Designing a minibinder against methylated-DNA–protein-cysteine methyltransferase

The target is a methylated-DNA–protein-cysteine methyltransferase, or possibly one domain of it, from an unclassified Candidatus Bipolaricaulota bacterium. Enzymes of this family repair alkylated guanine in DNA. The site consists mostly of loops, flanked by charged helical residues, and the binder is an 80-residue helical protein. All structures and binding effects here are computed predictions, not experimental findings.

Target sequence: MHWGAVRTSWGIFHTAWDEHGICRLEFPGRRPAARPTSSQLLTRLTRELEAFFQGERREFSLPLSLAGTPFQLAVWEELRKVPYGTVVSYGELASRIGRPRAARAVGGAVGANPVPILIPCHRVVRASGELGGFGPGPEWKRRLLELEGALEKGPGRLLGGRAPSAAPAEA

Starting design: MLEKIFEEFVKALREFLKRQGIRITERRARVYRKEYRENPLKFLRFNYRTFMGSLFSKEQKEELDRIFRKYYRKVKEALQ

Modelled complex:
Amino acid sequence: MHWGAVRTSWGIFHTAWDEHGICRLEFPGRRPAARPTSSQLLTRLTRELEAFFQGERREFSLPLSLAGTPFQLAVWEELRKVPYGTVVSYGELASRIGRPRAARAVGGAVGANPVPILIPCHRVVRASGELGGFGPGPEWKRRLLELEGALEKGPGRLLGGRAPSAAPAEA
Amino acid sequence: MLEKIFEEFVKALREFLKRQGIRITERRARVYRKEYRENPLKFLRFNYRTFMGSLFSKEQKEELDRIFRKYYRKVKEALQ
Repeated sequence: MHWGAVRTSWGIFHTAWDEHGICRLEFPGRRPAARPTSSQLLTRLTRELEAFFQGERREFSLPLSLAGTPFQLAVWEELRKVPYGTVVSYGELASRIGRPRAARAVGGAVGANPVPILIPCHRVVRASGELGGFGPGPEWKRRLLELEGALEKGPGRLLGGRAPSAAPAEA
Repeated sequence: MLEKIFEEFVKALREFLKRQGIRITERRARVYRKEYRENPLKFLRFNYRTFMGSLFSKEQKEELDRIFRKYYRKVKEALQ
């Protein structure tokens, strides 16, 4: 398994991949010192993520190499069907996988998503319209939904802020 | 005319997505209307790519294709 930095206008993400595809994507602020690796997959991911952040790309063509329980894999597979700019509730997602009473467990699987953005867990919201959780933090989820036009662009939280904080602490 | 075609398209798309448990937010619907008004054929082509690029089943993609082709044709006729 290889690791590399994904340098984008939204910050430096980190990714892991193997011979089958992308295994993980980490948001800025968690990565220790360098893992200098170069590959066509890393170059392609960097290009596609930047185009996505610029609003120029809405889907990804990269292969994924996912490991998880059968339940997690079922949830992640259904998440990949949720198109750019649309949303689904936790309960609706549970119904989609044939487990209509399992919304809490679905929330757990959504939170365990190893490759956010490429598997669009940010598009899962509460039935009320509240955003719900997001592993990288609520500011990142809001920003992604605003980019996609699914959520009204809100006022900026800070003005000295260049990129979102690496570890938004609140809930 | 063109606005009625848009309303019918969005209704059809929403009905398809609702069967999948997927919603278009009110904000996204306003963005769709703005994009459609600027260039309705480009709007349909771009969103066709967006939806066909998702991992829907073959049967679901066939239904989506029928929806997009129907309204693309209606828009072309209205523009003539």

At the outset, binder Ile22, Phe51 and Phe56 gather around target Pro83. The binder's backbone hydrogen-bonds to target Arg80, Val87 and Gly149, and its second helix forms salt bridges with target Arg58 and Glu152. Below, residues belong to the binder unless assigned to the target, and each candidate is compared with the working design, the best one so far.

1. The first candidate combines L17I and F51I. Leu17 grazes target Pro83 and Thr86, while Phe51 rests on that proline. Together, the substitutions probably impair binding severely. No reliable pose emerges, so contacts cannot explain the loss, and neither substitution can be blamed alone.

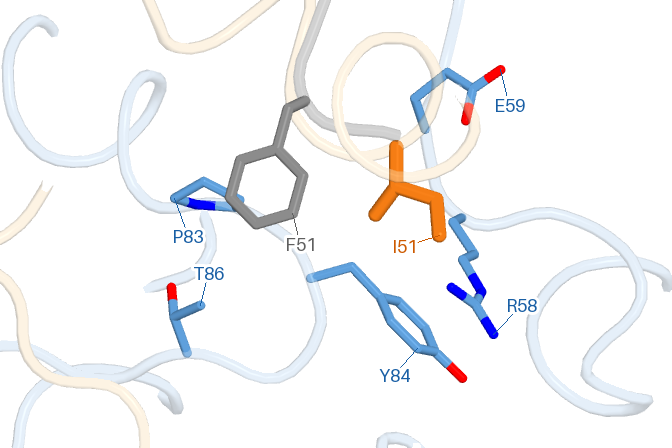
F51I, with the candidate laid onto the earlier pose, shows the old side chain in gray, the new in orange, and target Arg58, Glu59, Pro83, Tyr84 and Thr86 in blue. Dashes in these pictures mark polar contacts in a single prediction; the text goes by what most predictions agree on, which may be fewer bonds.

2. L55G removes a loop side chain that lies against target Arg80, where the two backbones also share a hydrogen bond. Per the model, it probably boosts affinity greatly, and it is carried forward. The backbone bond survives, Arg19 gains a backbone hydrogen bond to target Arg96, and Ser54 leaves target Lys81. Glycine may let the loop settle in a way that a side chain hinders.

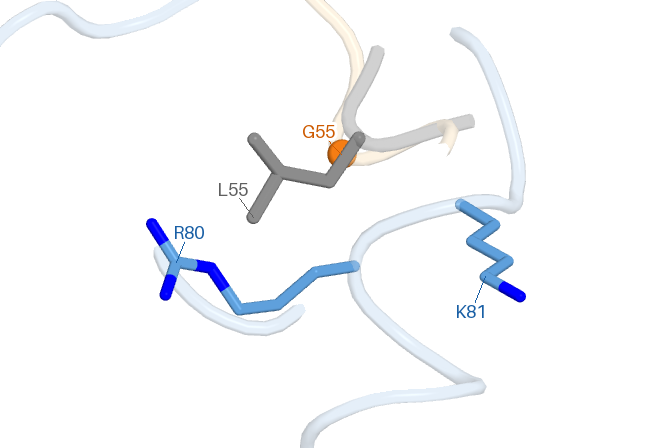
L55G beside target Arg80 and Lys81.

3. F56Y adds a hydroxyl to the loop ring that sits on target Lys81 and Pro83. Versus the working design, this candidate is predicted to be much the weaker binder. Tyr56 keeps both contacts and hydrogen-bonds to the target's Lys81 backbone, but Arg19 loses target Arg96 and Arg28 loses target Tyr84. Accommodating the hydroxyl may shift the whole binder.

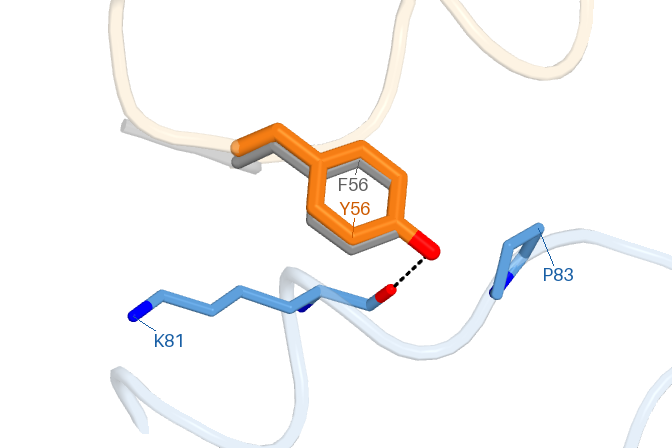
F56Y with target Lys81 and Pro83.

4. F46R replaces a third-helix ring that leans on target Arg58. Introduce it and what you get is a predicted improvement in binding, so it joins the working design. Arg46 still lies along target Arg58, despite their like charges, and hydrogen-bonds to the backbone of target Gly55. This polar patch may disfavor a purely hydrocarbon side chain, although the contacts do not settle the cause.

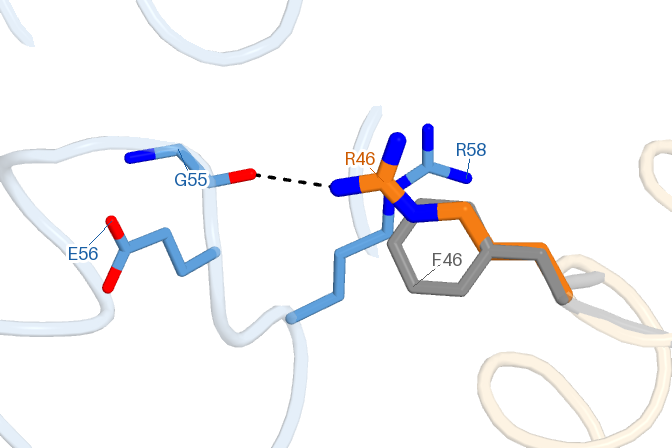
F46R near target Gly55, Glu56 and Arg58.

5. R14K alters a first-helix residue with no persistent target contact. The candidate will presumably bind on par with the working design, which stays as it is. Lys14 keeps the charge and is equally uninvolved, which likely explains the indifference.

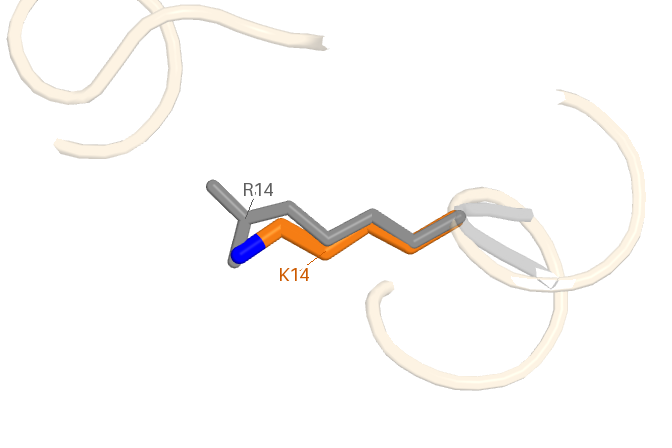
R14K, with no target residue close enough to draw.

6. I22L moves the branch point of a loop side chain nestled against target Val82, Pro83 and Thr86. Once it is in the sequence, affinity is expected to be far lower. Leu22 trades target Thr86 for target Val88, while Gln20 loses its hydrogen bond to target Arg96 and Glu35 its salt bridge to target Arg58. Isoleucine's shape seems to set how the binder sits across the site.

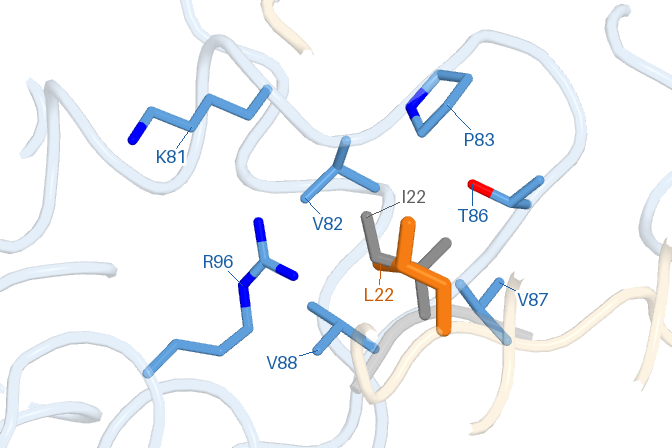
I22L among target Val82, Pro83, Thr86, Val88 and their neighbors.

7. Q20Y replaces the first-helix amide that hydrogen-bonds to target Arg96. It probably makes no difference to predicted binding and is not kept. Tyr20 lies against that arginine instead, so packing may compensate for the lost bond.

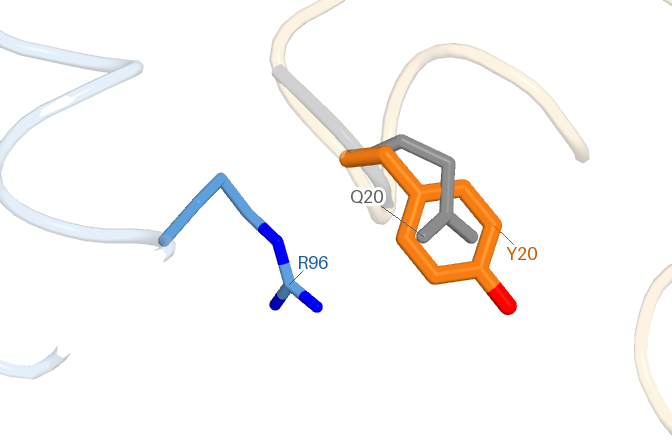
Q20Y beside target Arg96.

8. S54N enlarges a loop residue that only brushes target Arg80, Lys81 and Pro83. Per the model, it probably lowers affinity. Asn54 presses against target Lys81 and Pro83, perhaps crowding the loop or partly burying an amide without a hydrogen-bond partner.

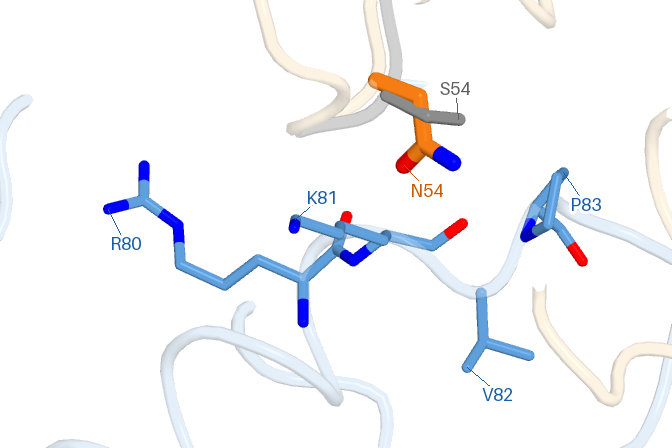
S54N alongside target Arg80, Lys81, Val82 and Pro83.

9. L17V and R23K come together. Leu17, in the first helix, skims target Thr86, while loop residue Arg23 meets target Val87 through packing and a backbone hydrogen bond. Against the working design, this is predicted to be the weaker binder. Lys23 preserves both interactions, and Val17 has no lasting target contact. Both candidates that replace Leu17 suffer, hinting at a supporting role, but neither isolates it.

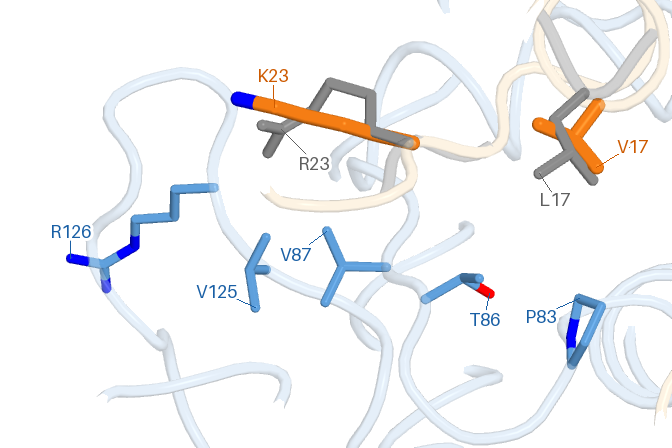
R23K and L17V with target Pro83, Thr86, Val87, Val125 and Arg126.

10. R46E reverses the charge of the residue touching target Gly55 and Arg58. Make this substitution and you get no shift in computed binding, so Arg46 stays. Glu46 loses the hydrogen bond and scarcely reaches target Arg58. The earlier gain therefore seems to owe more to removing phenylalanine than to arginine's particular contacts.

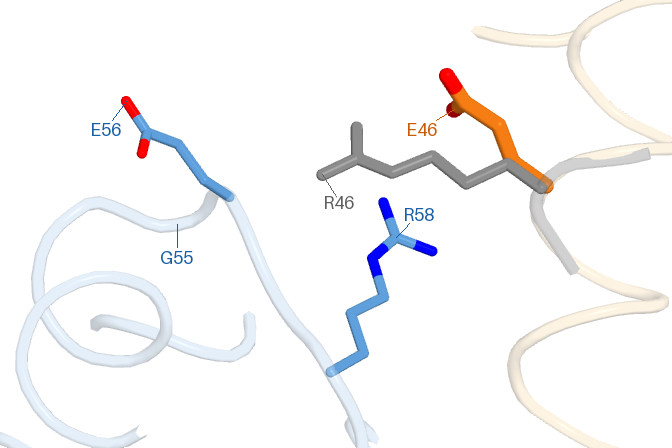
R46E near target Gly55, Glu56 and Arg58.

11. I24L reshapes a loop residue in marginal contact with target Thr86. The candidate is expected to bind more weakly than the working design. Leu24 only grazes target Gly85 and Thr86, but Ile22 comes away from target Val82. The β-branched Ile24 may help hold this loop in position.

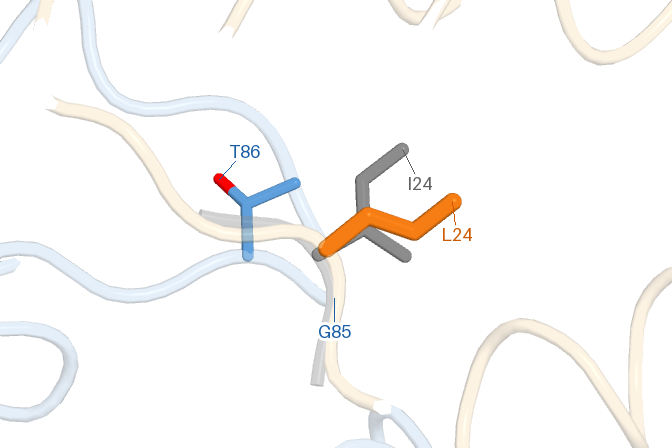
I24L beside target Gly85 and Thr86.

12. G55D puts a side chain on the loop glycine whose backbone pairs with target Arg80. With it in place, modelled affinity is lower. Asp55 keeps the backbone bond and lies against the arginine without forming a salt bridge, while Arg27 loses its bridge to target Glu152. Since leucine and aspartate both trail glycine, backbone freedom or small size probably matters most here.

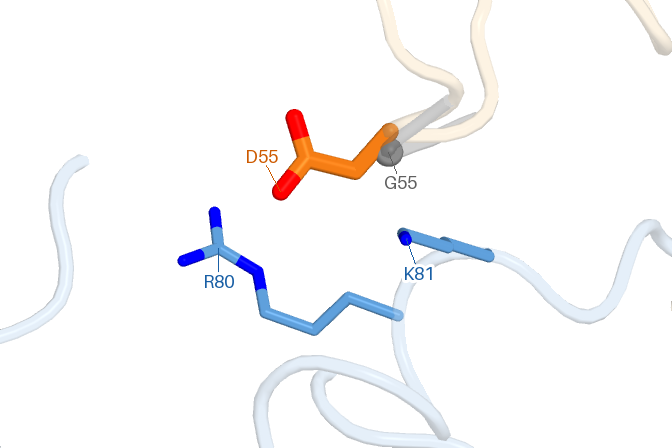
G55D beside target Arg80 and Lys81.

13. R27G and V31I both fall in the second helix. Arg27 lies across target Ala150, Leu151 and Glu152, forming a salt bridge with the last, while Val31 just reaches target Gly149. The pair is predicted to improve binding, and both are carried forward. Gly27 gives up nearly all contact, Ile31 settles onto target Gly149, and Arg23 loses its packing against target Val87. The extra methyl group may fill space over the target backbone, but the credit cannot be divided.

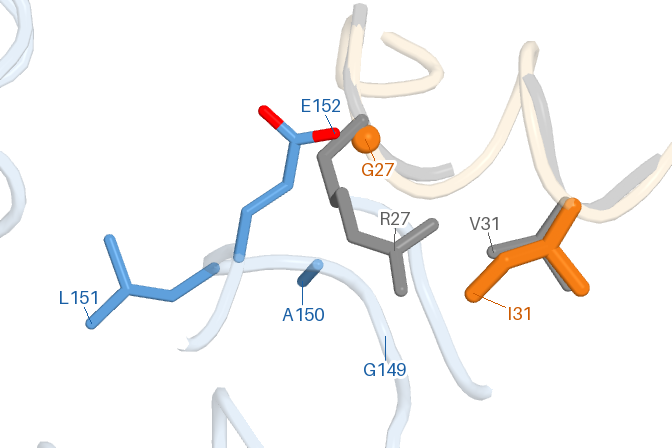
R27G and V31I with target Gly149, Ala150, Leu151 and Glu152.

14. G27Q and R46W change a glycine that hardly meets target Gly149 and Glu152, and the arginine touching target Gly55 and Arg58. Per the model, they probably leave affinity unaltered, and neither is kept. Gln27 contacts target Gly149, Leu151 and Glu152, and Trp46 covers target Glu56 and Arg58, while Arg28 loses target Tyr84. Both positions look tolerant, though opposing effects could cancel.

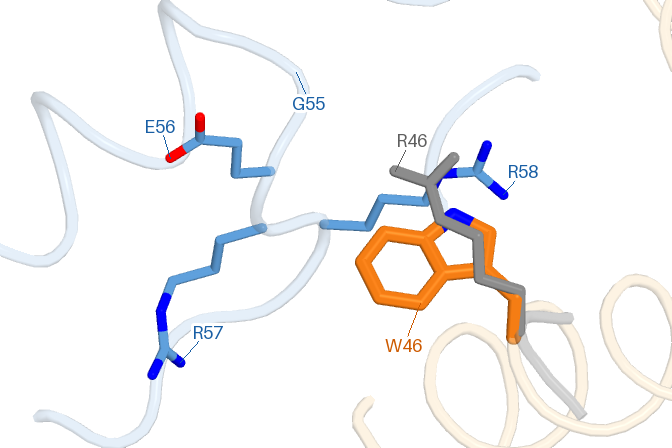
R46W near target Gly55, Glu56, Arg57 and Arg58.

15. G27Y places a ring at that same glycine, on the fringe of target Gly149 and Glu152. Its predicted binding is on par with the working design, which retains glycine. Tyr27 spreads over target Gly149, Leu151 and Glu152, and Arg28 again loses target Tyr84. Added packing here apparently brings no net benefit.

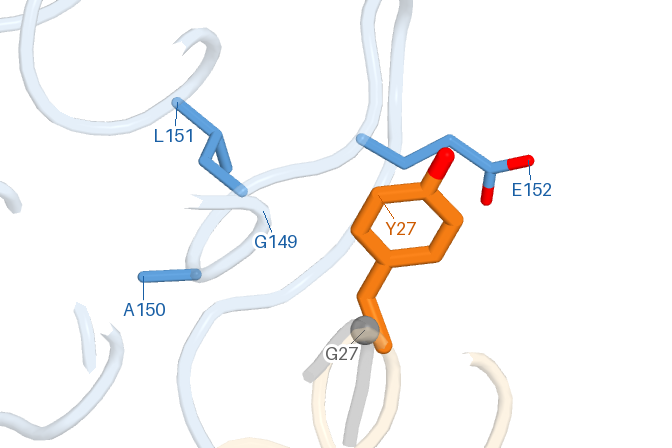
G27Y with target Gly149, Ala150, Leu151 and Glu152.

16. F56D exchanges the ring on target Lys81 and Pro83 for a short carboxylate. Once it is introduced, predicted affinity is far lower. Asp56 makes only glancing contact with target Lys81 and Arg96. Arg19 and Gln20 lose their bonds to that arginine, and Ile22 leaves target Val82. Complementary charge seems a poor substitute for nonpolar packing here.

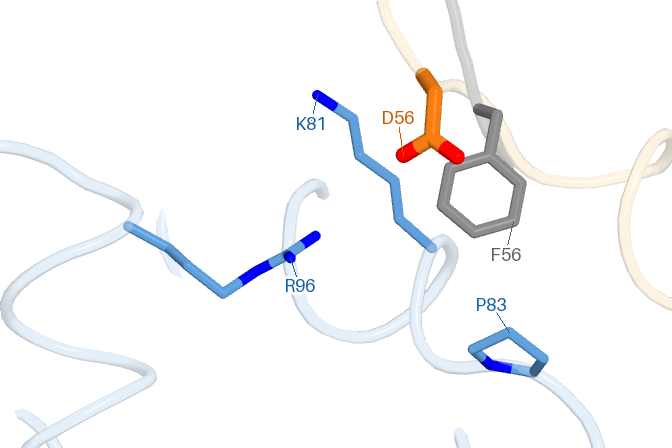
F56D with target Lys81, Pro83 and Arg96.

The best design overall is candidate 13, carrying R27G, V31I, F46R and L55G. It is predicted to bind far better than the starting design, and its interface is modelled with confidence.

Final design: MLEKIFEEFVKALREFLKRQGIRITEGRARIYRKEYRENPLKFLRRNYRTFMGSGFSKEQKEELDRIFRKYYRKVKEALQ

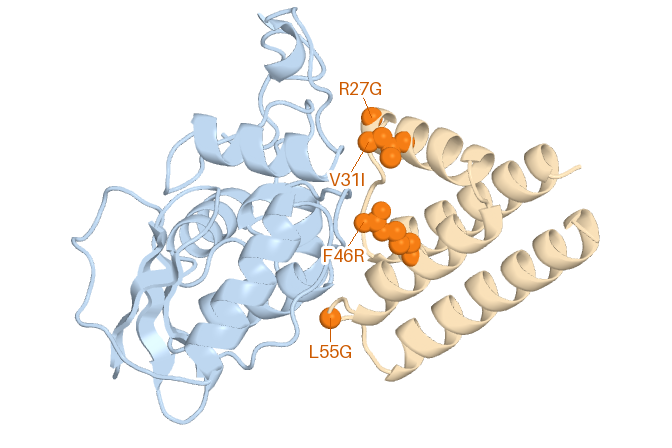
The final complex, with the target in pale blue, the binder in pale orange, and side chains that differ from the start as orange spheres.

The predictions favor a closely fitted nonpolar cluster around target Pro83, with isoleucine at 22, phenylalanine at 56, and Ile24 in apparent support. Phe51 and Leu17 are prudent to keep, although they were changed only in pairs. Beside target Arg80 and Lys81, small residues are preferred: serine at 54 and glycine at 55.

Around this cluster, the modelled interface uses backbone hydrogen bonds from Arg23, Arg28 and Gly55 to target Val87, Gly149 and Arg80, respectively. Glu35 and Asn47 engage target Arg58, and Arg30 and Arg49 pair with target Glu152 and Glu59, though these four binder positions were never varied. Near target Gly149, Ile31 and Gly27 are favored as a pair. Positions 14, 20 and 27 allow some latitude, as does 46, where arginine or glutamate is preferable to phenylalanine. The predictions argue against changing the branching at 22 or 24, adding polarity at 56, or enlarging 54 and 55, even when doing so creates a new contact.